Mutating a minibinder against a bacterial histidine phosphatase family protein

The target is a bacterial histidine phosphatase family protein: MKTLYLVRHAKSSWNFPELPDDKRPLNKRGKRSAPVMGERLLKRQVLPDLLLSSPAKRALDTSIIIADVIGYPEKRIQTDSGIYHAASHLLLNIVRKTNDSINSLMMFGHNPGFTDFANRLANTDIWNIPTCGVFACVFHTEHWSNVDFGKGEVLFYDYPKRKSDTP

The starting 80-residue minibinder is: SLARLRALPLDQLDDLAERSFEAVIADNGDDPDTEDPDTQIARRVRELMEANRGSTDPAERRRILLEAFPLFIEYFERNH

Predicted complex (target, then binder):
Amino acid sequence: MKTLYLVRHAKSSWNFPELPDDKRPLNKRGKRSAPVMGERLLKRQVLPDLLLSSPAKRALDTSIIIADVIGYPEKRIQTDSGIYHAASHLLLNIVRKTNDSINSLMMFGHNPGFTDFANRLANTDIWNIPTCGVFACVFHTEHWSNVDFGKGEVLFYDYPKRKSDTP
Amino acid sequence: SLARLRALPLDQLDDLAERSFEAVIADNGDDPDTEDPDTQIARRVRELMEANRGSTDPAERRRILLEAFPLFIEYFERNH
Repeated sequence: MKTLYLVRHAKSSWNFPELPDDKRPLNKRGKRSAPVMGERLLKRQVLPDLLLSSPAKRALDTSIIIADVIGYPEKRIQTDSGIYHAASHLLLNIVRKTNDSINSLMMFGHNPGFTDFANRLANTDIWNIPTCGVFACVFHTEHWSNVDFGKGEVLFYDYPKRKSDTP
Repeated sequence: SLARLRALPLDQLDDLAERSFEAVIADNGDDPDTEDPDTQIARRVRELMEANRGSTDPAERRRILLEAFPLFIEYFERNH
């Protein structure tokens, strides 16, 4: 059984126009919401075997904040430049190449690709994954190379401003 | 494309706008940072959607919705 978590990076800042896009830092709201989402993941007992991030600062910093909360060592976070603004087919290729010793993968990346990928994996109709939103699905397979569109079963979908009246 | 939006029946345009608005509010609703351009867009589309919901004139509703969609597009393009 293979579990995939898709995390859209937390809110980034537009206050540094001189920085290239991949260097834009998290803003104050993003720095506040990422620990909140980390706590919700901790409460769900989510501790993935691998955290794999876009190298963009906003994605990597989101991964570092969440890793700290859930007890994942920062030194073990990996980056893959292929995730940066990737479309859904490229994201599928990255997931399918994951080592089969990994049973749970958490990826940090960007819209619109992450929303499109989530919808195609599990036949959902999410309009837009909000910043720091988490989409989780499971694949009933022993091999990542067997992951494909339409084969995901949704475990949960959560985001910072989601009302928490659903146990 | 705006051209395709202009061609949609009002009920389809309204449904698309309501879903887009829900997504903006889920991401940036009630943010106190009034200098943040995404917050400014969120507040403006809230005003337009309230005006749309308060109108019984299909032509007025169409005009309001077509004003809102460039803001929705800007919001989602900025927030990659």

All structures and binding outcomes here are computed predictions, untested by experiment.

Step 1 assesses R19E with D36W, and the binder is predicted to fall far short of the starting design. Binder R19, on helix 2, lies against target W127, while loop residue D36 has no steady partner. The variant cannot be placed reliably, so either the charge reversal or the bulky tryptophan could be responsible. The start remains the working design.

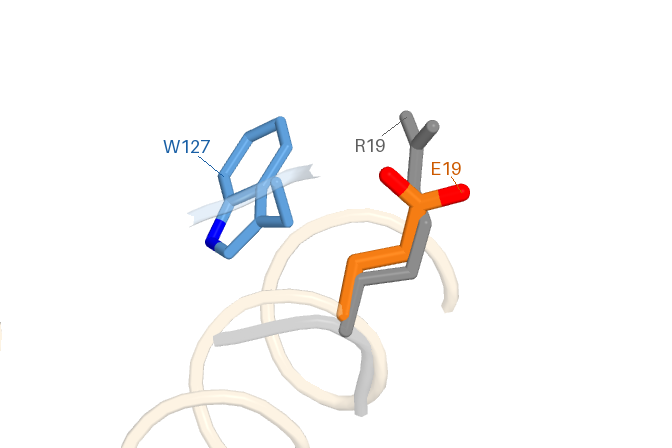
R19E near target W127, overlaid on the earlier pose, with the old side chain gray, the new one orange and the target blue. Dashes in these pictures mark polar contacts in a single prediction; only those that persist from model to model count as bonds in the text.

In the step 2 variant, D27E with N28E, predicted binding is stronger than in the working design. Both helix 2 positions go from hydrogen bonding with target R29 to forming salt bridges with it, and E27 keeps the hydrogen bonds to target T131. Glutamate's reach and the added negative charge plausibly suit this basic patch, although binder D31 gives up its own bridge to R29. Both mutations carry forward.

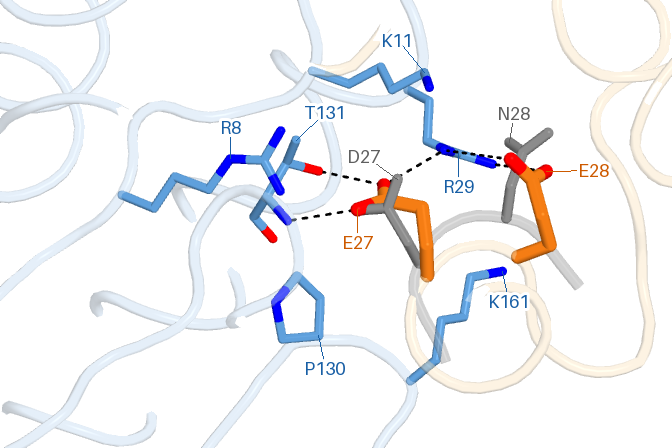
D27E and N28E among target K11, R29, P130 and T131.

Judged against the working design, E27I with D33S in step 3 confers greatly diminished predicted binding. No dependable pose emerges. Isoleucine cannot reproduce the glutamate's salt bridge to target R29 or its side-chain hydrogen bonding at T131, making it a likelier culprit than the change at binder D33, a loop residue without a steady contact. Neither is kept.

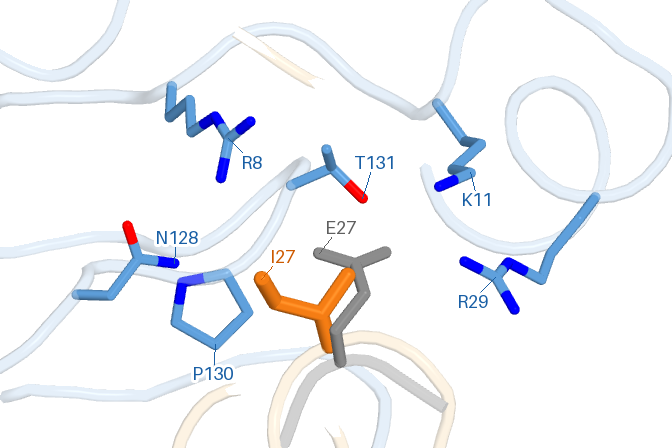
E27I overlaid on the earlier pose, near target R29, P130 and T131.

Step 4 brings S20N, R78Y and H80R, and the computed effect on binding is favorable. On helix 2, N20 rests against target W127, which the smaller serine only grazed. On helix 4, Y78 preserves the arginine's packing and backbone hydrogen bond with target W14. The binder's terminal R80, like the histidine, only brushes the pocket around target R8, H9 and R58. Fuller contact with W127 may explain the gain, but no mutation is tested alone. All three join the working design.

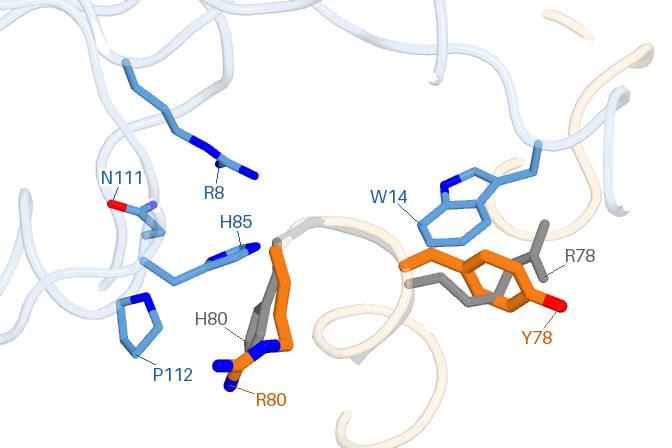
H80R and R78Y with target R8, W14, H85, N111 and P112.

So, step 5, L16V with A26T, versus the working design: the variant is predicted to bind far more weakly. Both sit on helix 2. The shorter valine loses leucine's contact with target W127, while threonine lies against target Y159 as alanine did. Lost packing or a polar hydroxyl beside that ring could contribute, and both mutations are dropped.

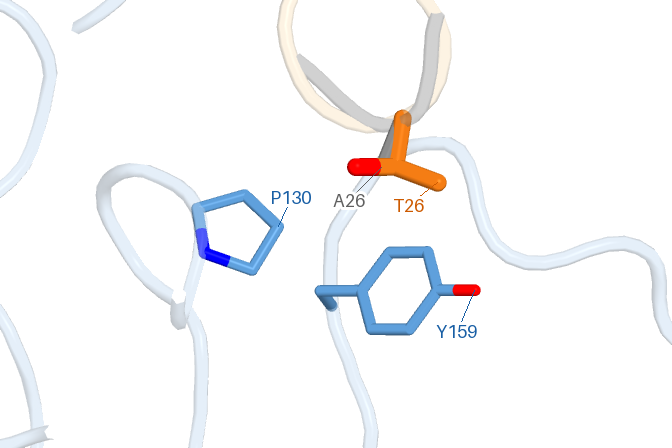
A26T beside target P130 and Y159.

Incorporating L16M and R80P in step 6 is expected to leave affinity about the same. Methionine also loses target W127, but binder A23 now meets that ring, so the contact from position 16 appears replaceable. P80 lies against target H85 and makes a backbone hydrogen bond to H9, while binder N79 loses its hydrogen bond to target K11. Gains and losses may cancel, and the working design keeps L16 and R80.

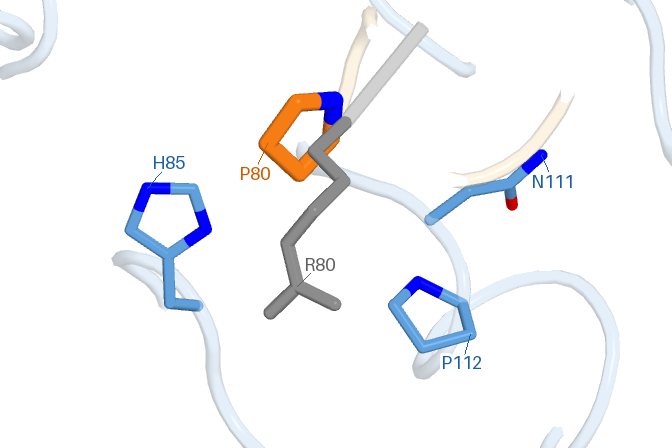
R80P near target H85, N111 and P112.

Step 7 assesses D36N with F76L, and the modelled binder badly underperforms the working design. Beforehand, binder D36 hydrogen bonds to target N27, and F76 on helix 4 leans on target N128. Removing the loop's charge or the aromatic ring might matter, but without a trustworthy pose the cause stays open. Neither mutation is retained.

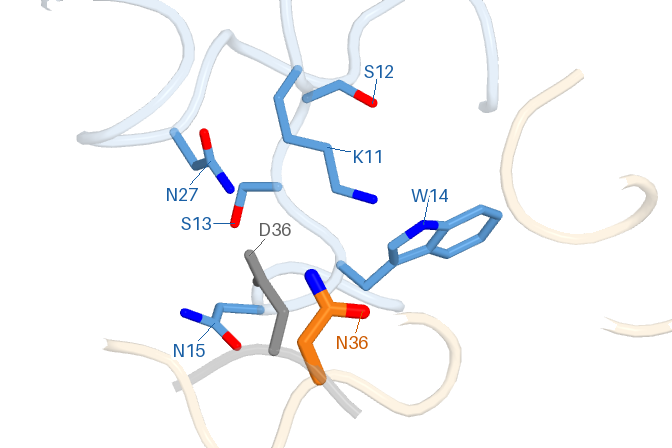
D36N near target K11, W14, N15 and N27.

In the step 8 variant, L5Y with P9S and A26I, predicted binding is much weaker than in the working design. Binder positions 5, on helix 1, and 9, in the following loop, make no lasting target contact before or after. Position 26 loses its hold on target Y159. The first two mutations might disturb the binder's own shape, so the isoleucine cannot be singled out. All three are discarded.

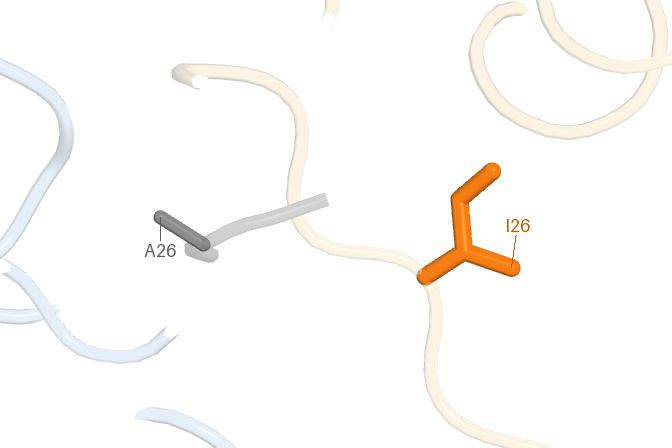
A26I with the old binder overlaid on the new pose and no target residue near enough to draw.

Judged against the working design, R19Q with A26L in step 9 confers diminished predicted binding. Glutamine still lies against target W127, but lacks the charge for the salt bridge that R19 makes here with target D125. L26 maintains contact with target Y159, and binder F76 leaves target N128. These losses may outweigh new contacts such as a bridge from binder E28 to target K11. The working design stands.

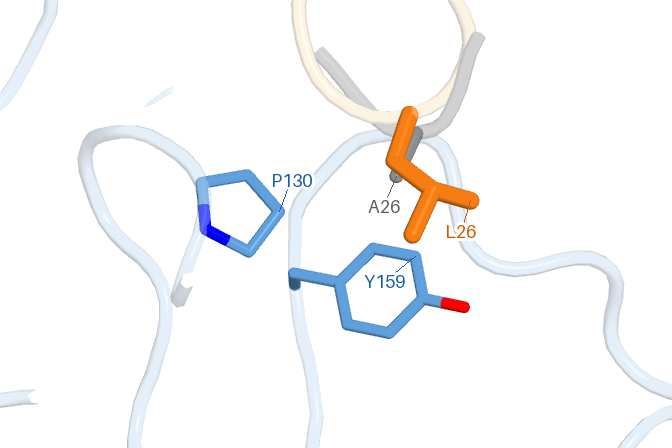
A26L beside target P130 and Y159.

Step 10 brings E27R and F76Y, and the computed effect on binding is strongly unfavorable. The variant has no reliable placement. Arginine puts a positive charge where the glutamate paired with target R29, so repulsion is a reasonable inference, though the hydroxyl added near target N128 could contribute too. Both mutations are left behind.

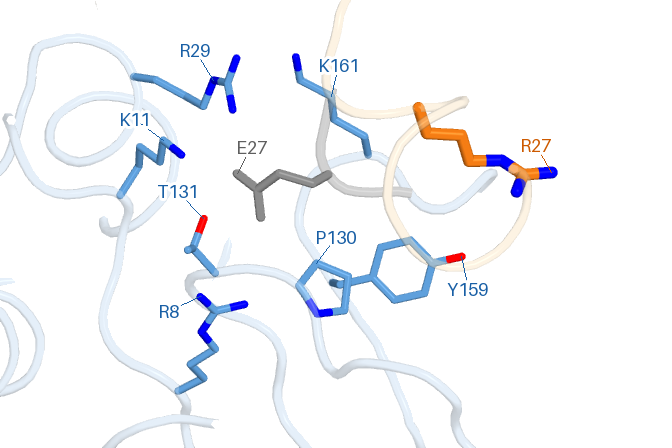
E27R overlaid on the earlier pose, among target R8, K11, R29, T131 and K161.

So, step 11, A26I with Y78R, versus the working design: the variant is predicted to bind tighter. Isoleucine reaches target P130 as well as Y159, plausibly covering this nonpolar patch better than alanine. The restored R78 stays against target W14, without the backbone hydrogen bond. Binder E27 gains backbone hydrogen bonds to target R29 and K161, and binder A23 replaces F76 against target N128. Both mutations carry forward, and the contrast with step 8 shows how much the fate of A26I depends on its companions.

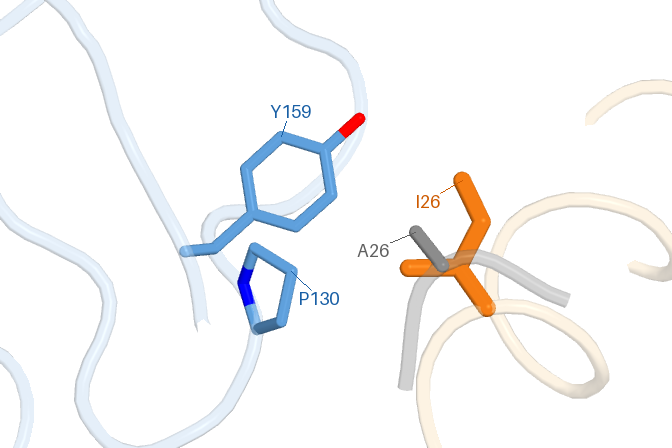
A26I with target P130 and Y159.

Incorporating G54A and P70A in step 12 is expected to reduce affinity sharply. These positions, on helices 3 and 4, have no steady target contact in either form, yet binder L16 and R19 come off target W127, and binder A23 off target N128. Glycine and proline have unusual backbone preferences, so replacing them may shift how the helices sit together. Neither mutation is adopted.

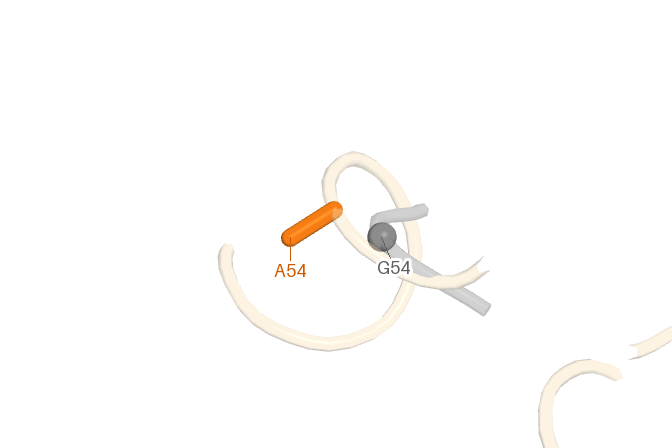
G54A, with no target residue close enough to show.

Step 13 assesses D36M with R80H, and the binder is predicted to trail the working design by a wide margin. Binder position 36 only skims the target either way. H80 keeps the backbone hydrogen bond to target R58 and adds one to H9, but loses arginine's packing against P112. Farther off, binder E27 trades its salt bridge with target R29 for one with K11. Either shift could be costly, and the working design is unchanged.

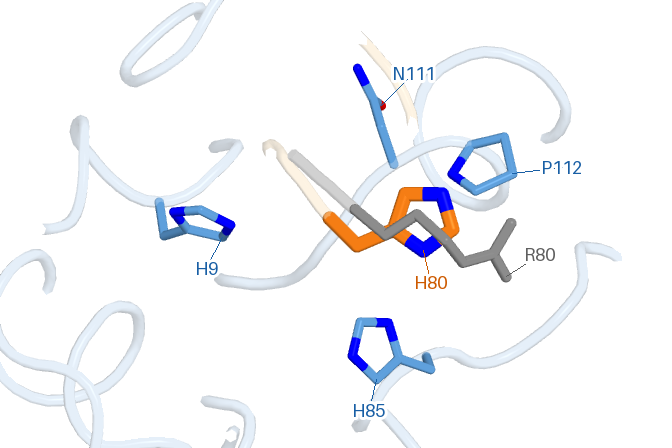
R80H among target H9, H85, N111 and P112.

In the step 14 variant, D31E with D38Y, predicted binding is far weaker than in the working design. Binder loop residue D31 is by now bridging to target R29 again, whereas the longer glutamate hardly touches it. On helix 3, Y38 lies against target W14 but sacrifices aspartate's hydrogen bond to it and the salt bridge to target K11. Well-placed charges seem to matter more here than added aromatic surface. Both aspartates stay.

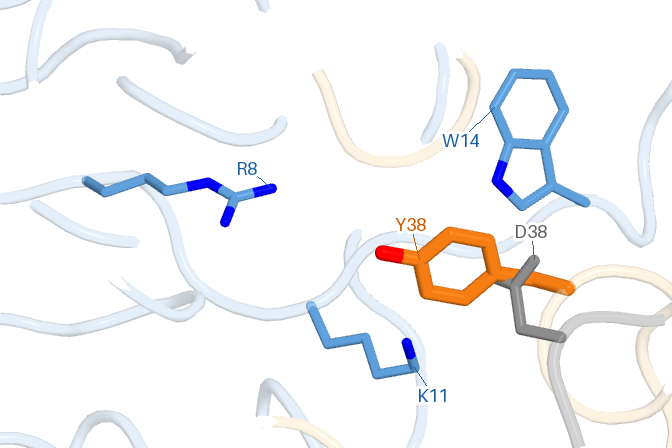
D38Y near target R8, K11 and W14.

Judged against the working design, E27D with N79H in step 15 confers much poorer predicted binding. D27 still engages target R29 and T131, and gains a salt bridge to R8 while losing the backbone hydrogen bond to K161. On helix 4, H79 forfeits asparagine's hydrogen bonds to target R8 and K11, and merely grazes H9 and N111. That points toward position 79 without isolating it. Neither mutation is kept.

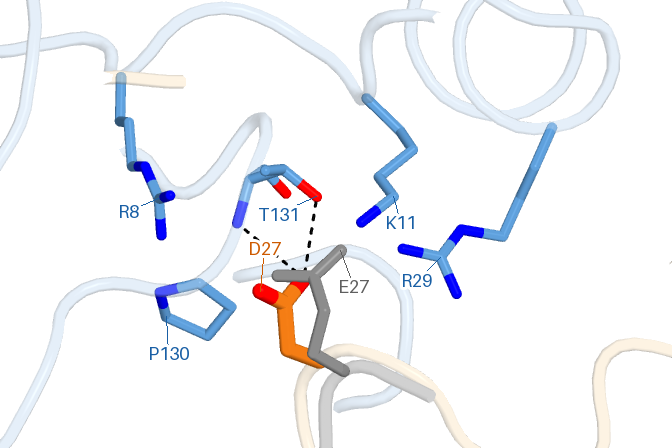
E27D among target R8, K11, R29, P130 and T131.

The best design overall comes from step 11, carries S20N, A26I, D27E, N28E and H80R, and is predicted to bind far better than the start: SLARLRALPLDQLDDLAERNFEAVIIEEGDDPDTEDPDTQIARRVRELMEANRGSTDPAERRRILLEAFPLFIEYFERNR

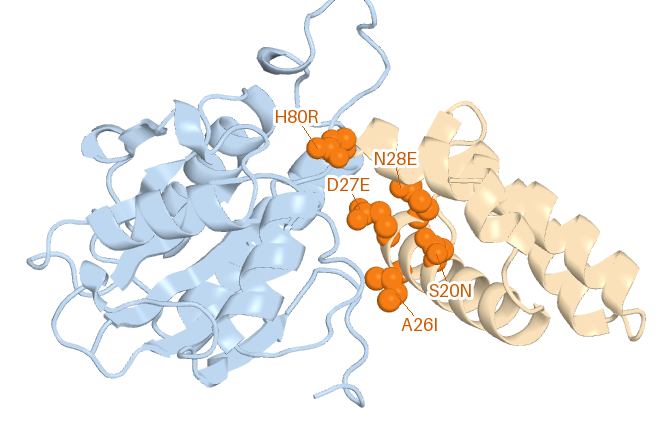
The final complex, with the target pale blue, the binder pale orange and side chains that differ from the start as orange spheres.

The predictions favor a binder that presents acidic side chains to target R29 and K11: glutamates at 27 and 28, and aspartates at 31 and 38. Binder E27 also hydrogen bonds to target T131. Along helix 2, they favor L16, R19 and N20 around target W127, A23 against target N128, and a nonpolar isoleucine at 26 against target P130 and Y159. Binder P37 and R78 cover target W14, N79 hydrogen bonds to target R8 and K11, and R80 reaches target R58 and P112. Positions 16, 78 and 80 show some latitude, since methionine, tyrosine and proline, respectively, appear in variants predicted to hold up.

The changes to avoid are inferred from combined mutations. The predictions disfavor a nonpolar or positive residue at binder position 27, and variants that replace R19, D36, F76 or N79 or alter the D31 and D38 pair. They also favor leaving G54 and P70 alone, since residues away from the target may still hold the contacting side chains in place.